A binder for this site on the Staphylococcus aureus RNA polymerase sigma factor SigS has to cover aromatic and aliphatic side chains on a largely helical surface while accommodating the glutamines and acidic residues beside them. The starting design is a helical minibinder of 93 residues. All structures and effects on binding are computed, and should be read as plausible estimates, not measurements.

Target sequence: MKFNDVYNKHHKIIHHLLKKYNISYNYDEYYQLLLIKMWQLSQIYKPSSKQSLSSFLFTRLNFYLIDLFRQQNQLKDVILCENNSPTLTEQPTYFNEHDLRLQDIFKLLNQRERLWLKLYLEGYKQFEIAEIMSLSLSTIKLIKMSVKRKCQHNFN

Starting binder sequence: MSDRERRKAIRLAAYREFLDIFSLVENAGLLPIDLKEAIREIVEKFSDFATALFRRARRDPGVTVDIAREELKEFKKEIKKVIEEFRRKSASR

Binder helix 1 runs from target D28 and Y31 toward F3 and W39, and helix 2 returns past target I36 to E29. Mutations are always in the binder, and each variant is built on and compared with the best design so far, initially the starting design.

Much weaker binding is computed for L to Q at position 19 with R to Y at position 55. Binder L19 originally rests on target F3, while binder R55 only grazes target E29. The variant cannot be placed reliably, so a lost nonpolar contact is just one possible cause. Neither mutation is kept.

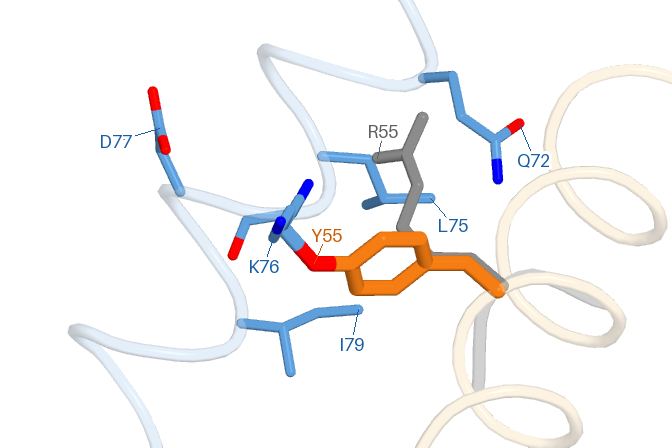
R to Y at position 55, with the old side chain gray, the new one orange and target Q72, L75, K76, D77 and I79 blue. Dashes in these pictures mark polar contacts in a single prediction; some don't hold up in repeat predictions, and the text doesn't count them.

Carrying F to K at position 22 and I to Y at position 42, the binder is predicted to be far weaker. Binder F22 covers target F3, I36 and W39, and binder I42 also meets that tryptophan. No dependable pose emerges, but a charge would plausibly suit this hydrophobic patch poorly. Both mutations are dropped.

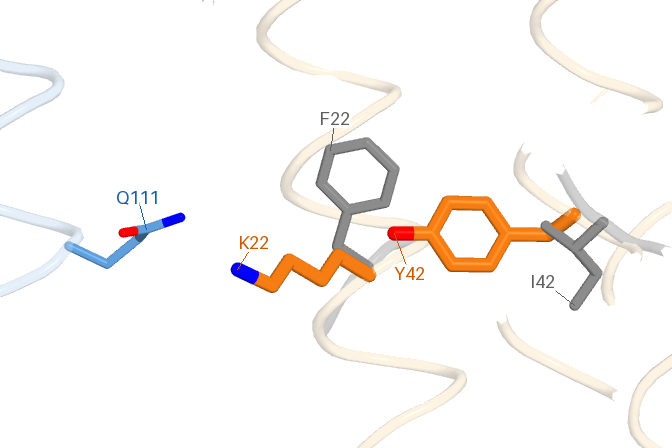
F to K at position 22 and I to Y at position 42, with target Q111.

For E to I at position 26 with R to H at position 55, modelled binding gets much worse. Binder E26 hydrogen-bonds to target W39 and Q43, which an isoleucine side chain cannot do. That loss may contribute, although the new geometry is uncertain. The pair is discarded.

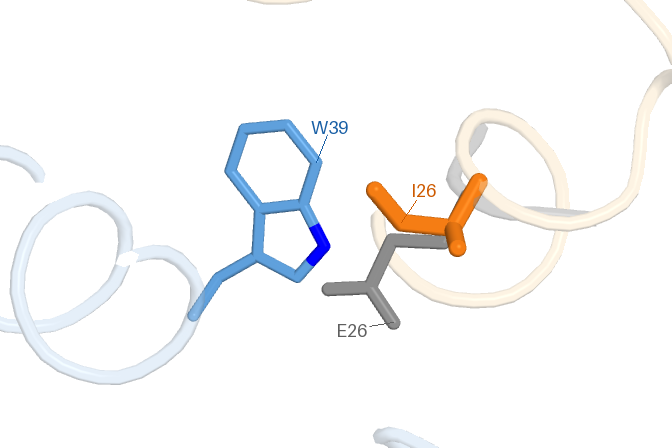
E to I at position 26, with target W39.

The variant with T to L at position 51 behaves as a compromised binder in the prediction. Threonine scarcely reaches target E29 and L33, whereas leucine lies against target E29 and Q72, and further contacts appear elsewhere. These gains do not explain the decline, and threonine stays.

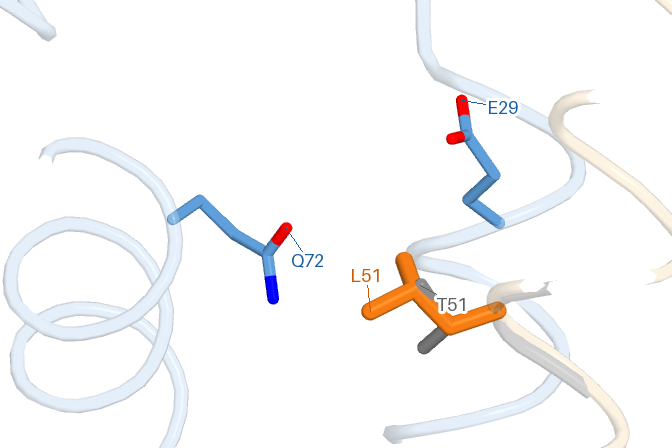
T to L at position 51, with target E29 and Q72.

The variant combining R to G at position 11 and V to N at position 43 is predicted to bind far worse. Binder R11 forms a salt bridge with target D28 and leans on target Y31, while binder V43 touches target I36, W39 and Q40. Glycine may loosen the helix and asparagine may be too polar, but no reliable pose supports either reading. Neither is retained.

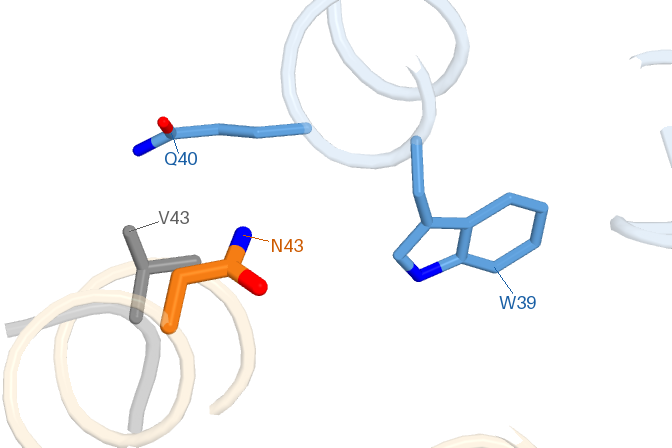
V to N at position 43, with target W39 and Q40.

With Y to T at position 15 installed, the binder is expected to be far superior. Tyrosine contacts target Y7; threonine keeps that contact, reaches target L35 and hydrogen-bonds to target Q32. Binder F18 and L19 also gain target I36 and Y7, respectively, although binder I39 leaves target Q40. The smaller side chain probably lets helix 1 settle closer. This becomes the best design so far.

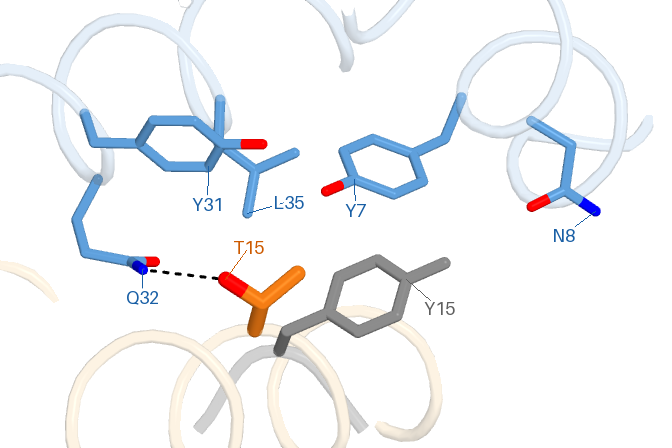
Y to T at position 15, with target Y7, Q32 and L35.

Essentially unaltered binding is computed for V to A at position 43. Alanine keeps target I36 and Q40 but loses target W39, while binder F46 and A50 pick up target Q32, perhaps compensating. Valine is retained.

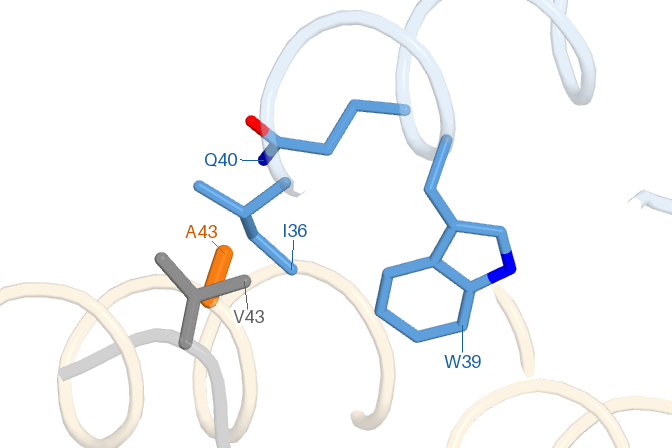
V to A at position 43, with target I36, W39 and Q40.

Carrying E to Y at position 26 and I to Y at position 39, the binder is predicted to be much weaker. Position 26 trades hydrogen bonds with target W39 and Q43 for contact with target K2, and position 39 keeps only the tryptophan. Binder T15 also loses its bond to target Q32, suggesting that the rings displace the binder. Both are dropped.

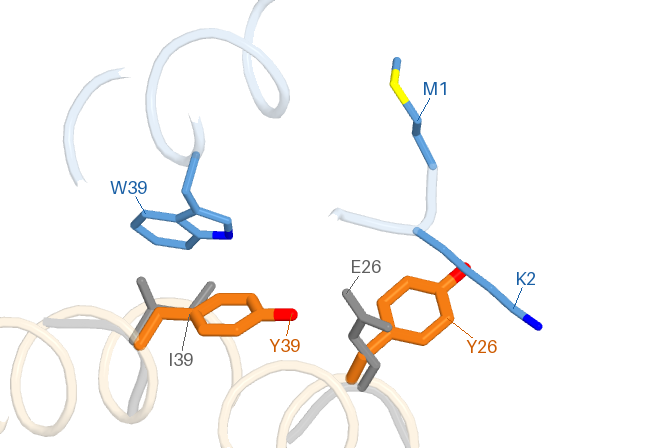
E to Y at position 26 and I to Y at position 39, with target M1, K2 and W39.

For I to Y at position 39 with R to N at position 55, computed binding falls sharply. Tyrosine meets target W39 and Q43 as isoleucine does, but binder E26 loses its hydrogen bonds to both, possibly through crowding. Asparagine also gives up the salt bridge that binder R55 makes with target E29 in this background. The pair is set aside.

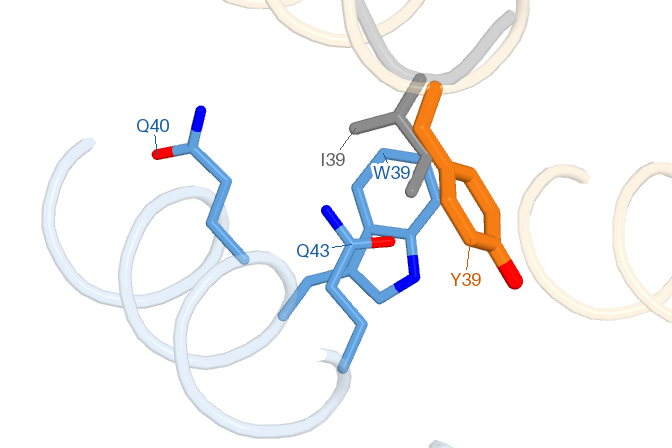
I to Y at position 39, with target W39, Q40 and Q43.

The variant with R to W at both positions 11 and 58 is modelled as equivalent to the best design so far. Binder W11 stays against target D28 and Y31. Binder W58 forfeits a salt bridge to target E29 but hydrogen-bonds to target Y25 and reaches target F95 and D99. Gains may offset losses, and both arginines remain.

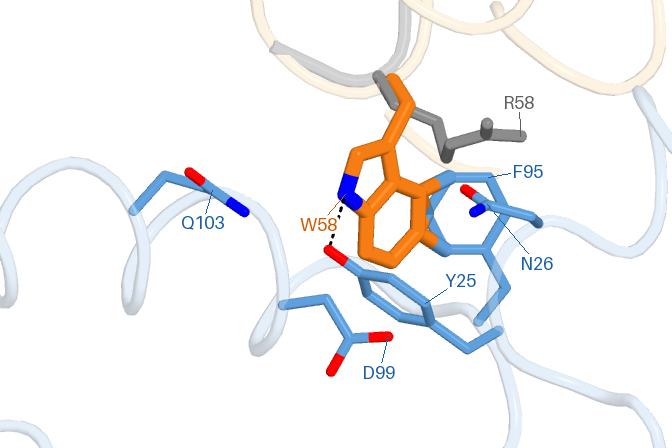
R to W at position 58, with target Y25, F95 and D99.

The variant combining F to Y at position 54 and R to M at position 58 probably binds worse, according to the prediction. Tyrosine preserves the ring's contacts with target D28, E29 and Q32 and adds a hydrogen bond to the last. Methionine stays on target Y25 but cannot pair with target E29. Since the preceding variant tolerates losing that salt bridge, the cause is unclear. Neither mutation is adopted.

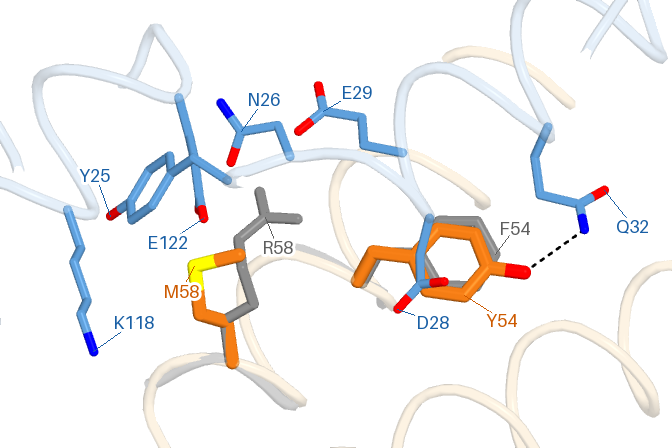
F to Y at position 54 and R to M at position 58, with target Y25, E29 and Q32.

With F to W at position 22 and V to S at position 43 installed, the binder is expected to be far inferior. Both positions lose target I36, as tryptophan extends to target Q43 and serine hydrogen-bonds to target Q40. Binder V25 and E26 lose their hold on target W39, so added bulk, added polarity or both may disturb this patch. Both are discarded.

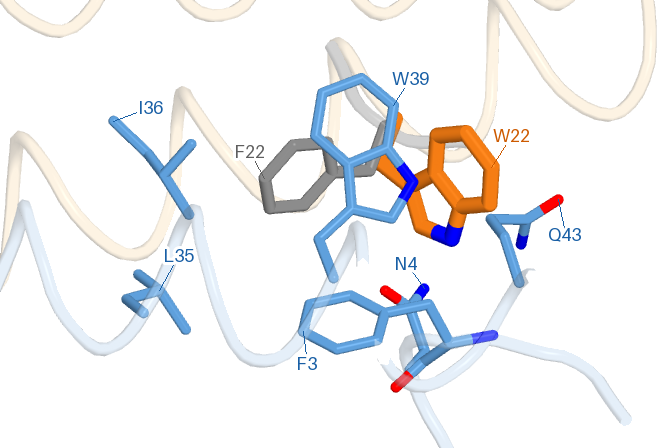
F to W at position 22, with target F3, I36, W39 and Q43.

Little change in binding is computed for F to L at position 54. Leucine touches target D28, E29 and Q32 just as phenylalanine does, suggesting that this polar stretch has no need of an aromatic ring. The mutation is not carried forward.

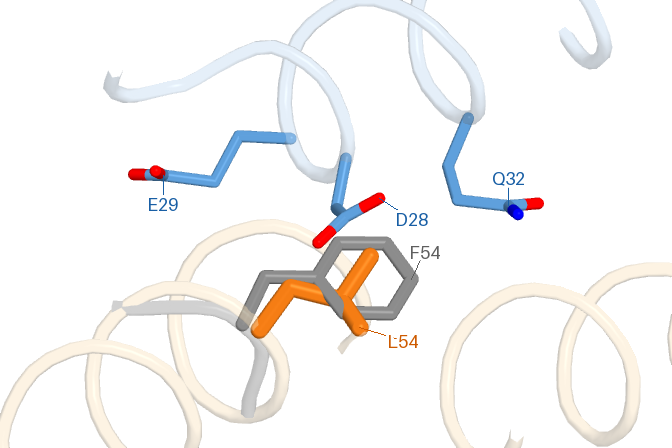
F to L at position 54, with target D28, E29 and Q32.

Carrying I to T at position 39 and F to A at position 54, the binder is predicted to be stronger. Threonine keeps target W39 but loses target Q43, and alanine retains only target E29. Removing a nonpolar ring may leave the acidic residues better hydrated, though this variant does not separate the mutations. Both enter the best design so far.

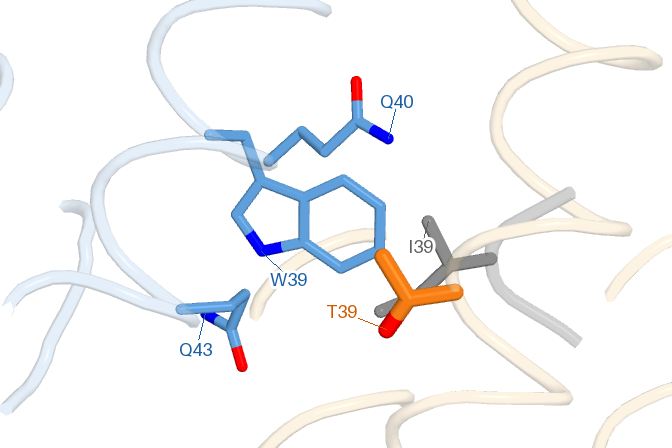
I to T at position 39, with target W39, Q40 and Q43.

For A to L at position 50 with R to V at position 55, modelled binding gets worse. Leucine adds target L33 to alanine's contact with target Q32, while valine loses the salt bridge to target E29. Binder E26 also loses its bond to target W39. Crowding or the missing charge could be responsible, and neither mutation is kept.

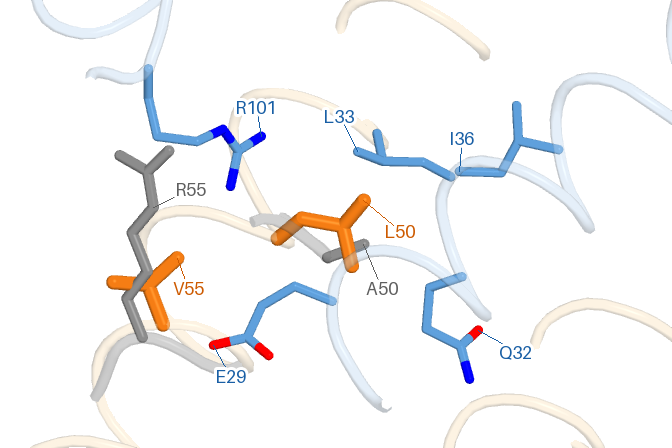
A to L at position 50 and R to V at position 55, with target E29, Q32 and L33.

The variant with T to I at position 39 and V to A at position 43 behaves as an equivalent binder in the prediction. Isoleucine regains target Q43, whereas alanine withdraws from target I36 and W39 and keeps only Q40. The effects may be small or may cancel, and the design stays as it is.

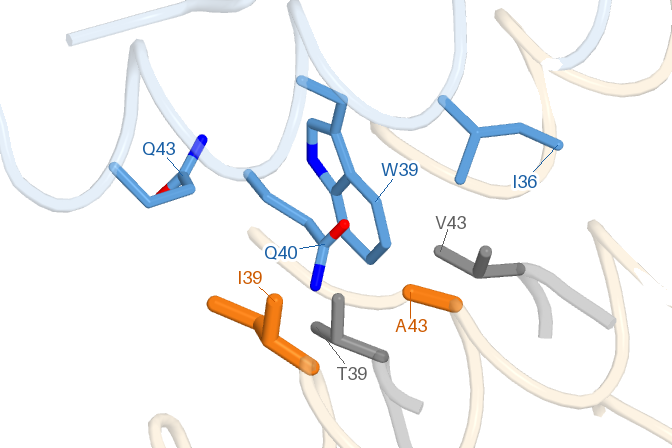
T to I at position 39 and V to A at position 43, with target I36, W39 and Q43.

The variant with V to A at position 43 alone is predicted to bind about as well as the best design so far. Alanine again touches only target Q40, and valine is kept. Comparison with the preceding variant implies that isoleucine and threonine serve similarly at position 39, which points indirectly to binder A54 as the source of the earlier paired gain.

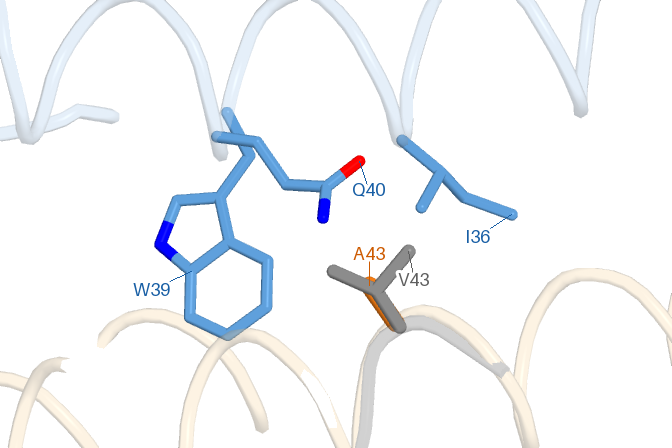
V to A at position 43, with target I36, W39 and Q40.

With T to I at position 39 and F to A at position 46 installed, the binder is expected to be slightly superior. Isoleucine adds target Q43 to its contact with target W39, and alanine still meets target I36 despite the missing ring. Binder R58 gains a salt bridge to target E29. Neither mutation can be credited alone, and both are kept.

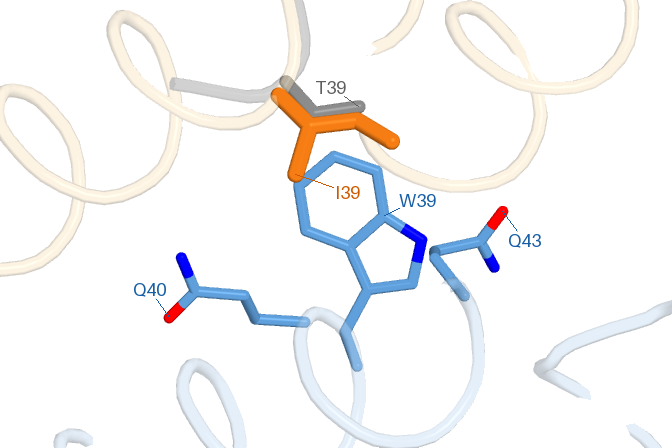
T to I at position 39, with target W39, Q40 and Q43.

This last variant is the best overall, with a confidently modelled interface and far better predicted binding than the start. Its net mutations are Y to T at position 15 and F to A at positions 46 and 54.

Final binder sequence: MSDRERRKAIRLAATREFLDIFSLVENAGLLPIDLKEAIREIVEKASDFATALARRARRDPGVTVDIAREELKEFKKEIKKVIEEFRRKSASR

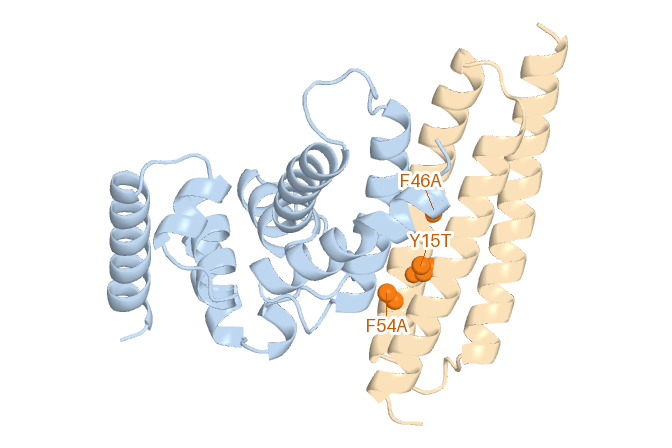
The final complex, with the target pale blue, the binder pale orange and side chains that differ from the start as orange spheres.

The predictions favor a nonpolar cover for target F3, I36 and W39, supplied by binder F18, L19, F22, V25, I39, I42 and V43. Threonine is tolerated at position 39 and alanine at position 43. Polar partners flank this center: binder E26 hydrogen-bonds to target W39 and Q43, binder R7 and R11 pair with target D28, and binder R55 and R58 with target E29, although positions 11 and 58 accept tryptophans together.

The clearest preference is for threonine at position 15, small and able to hydrogen-bond to target Q32. Compact side chains also appear suitable at positions 46, 50, 51 and 54, on evidence mostly from paired mutations. The predictions disfavor leucine at position 51 and, in pairs only, tyrosine at 39, polar residues at 19 or 43, glycine at 11, and replacement of binder F22, E26 or R55. Extra bulk often adds contacts at this site without improving predicted binding.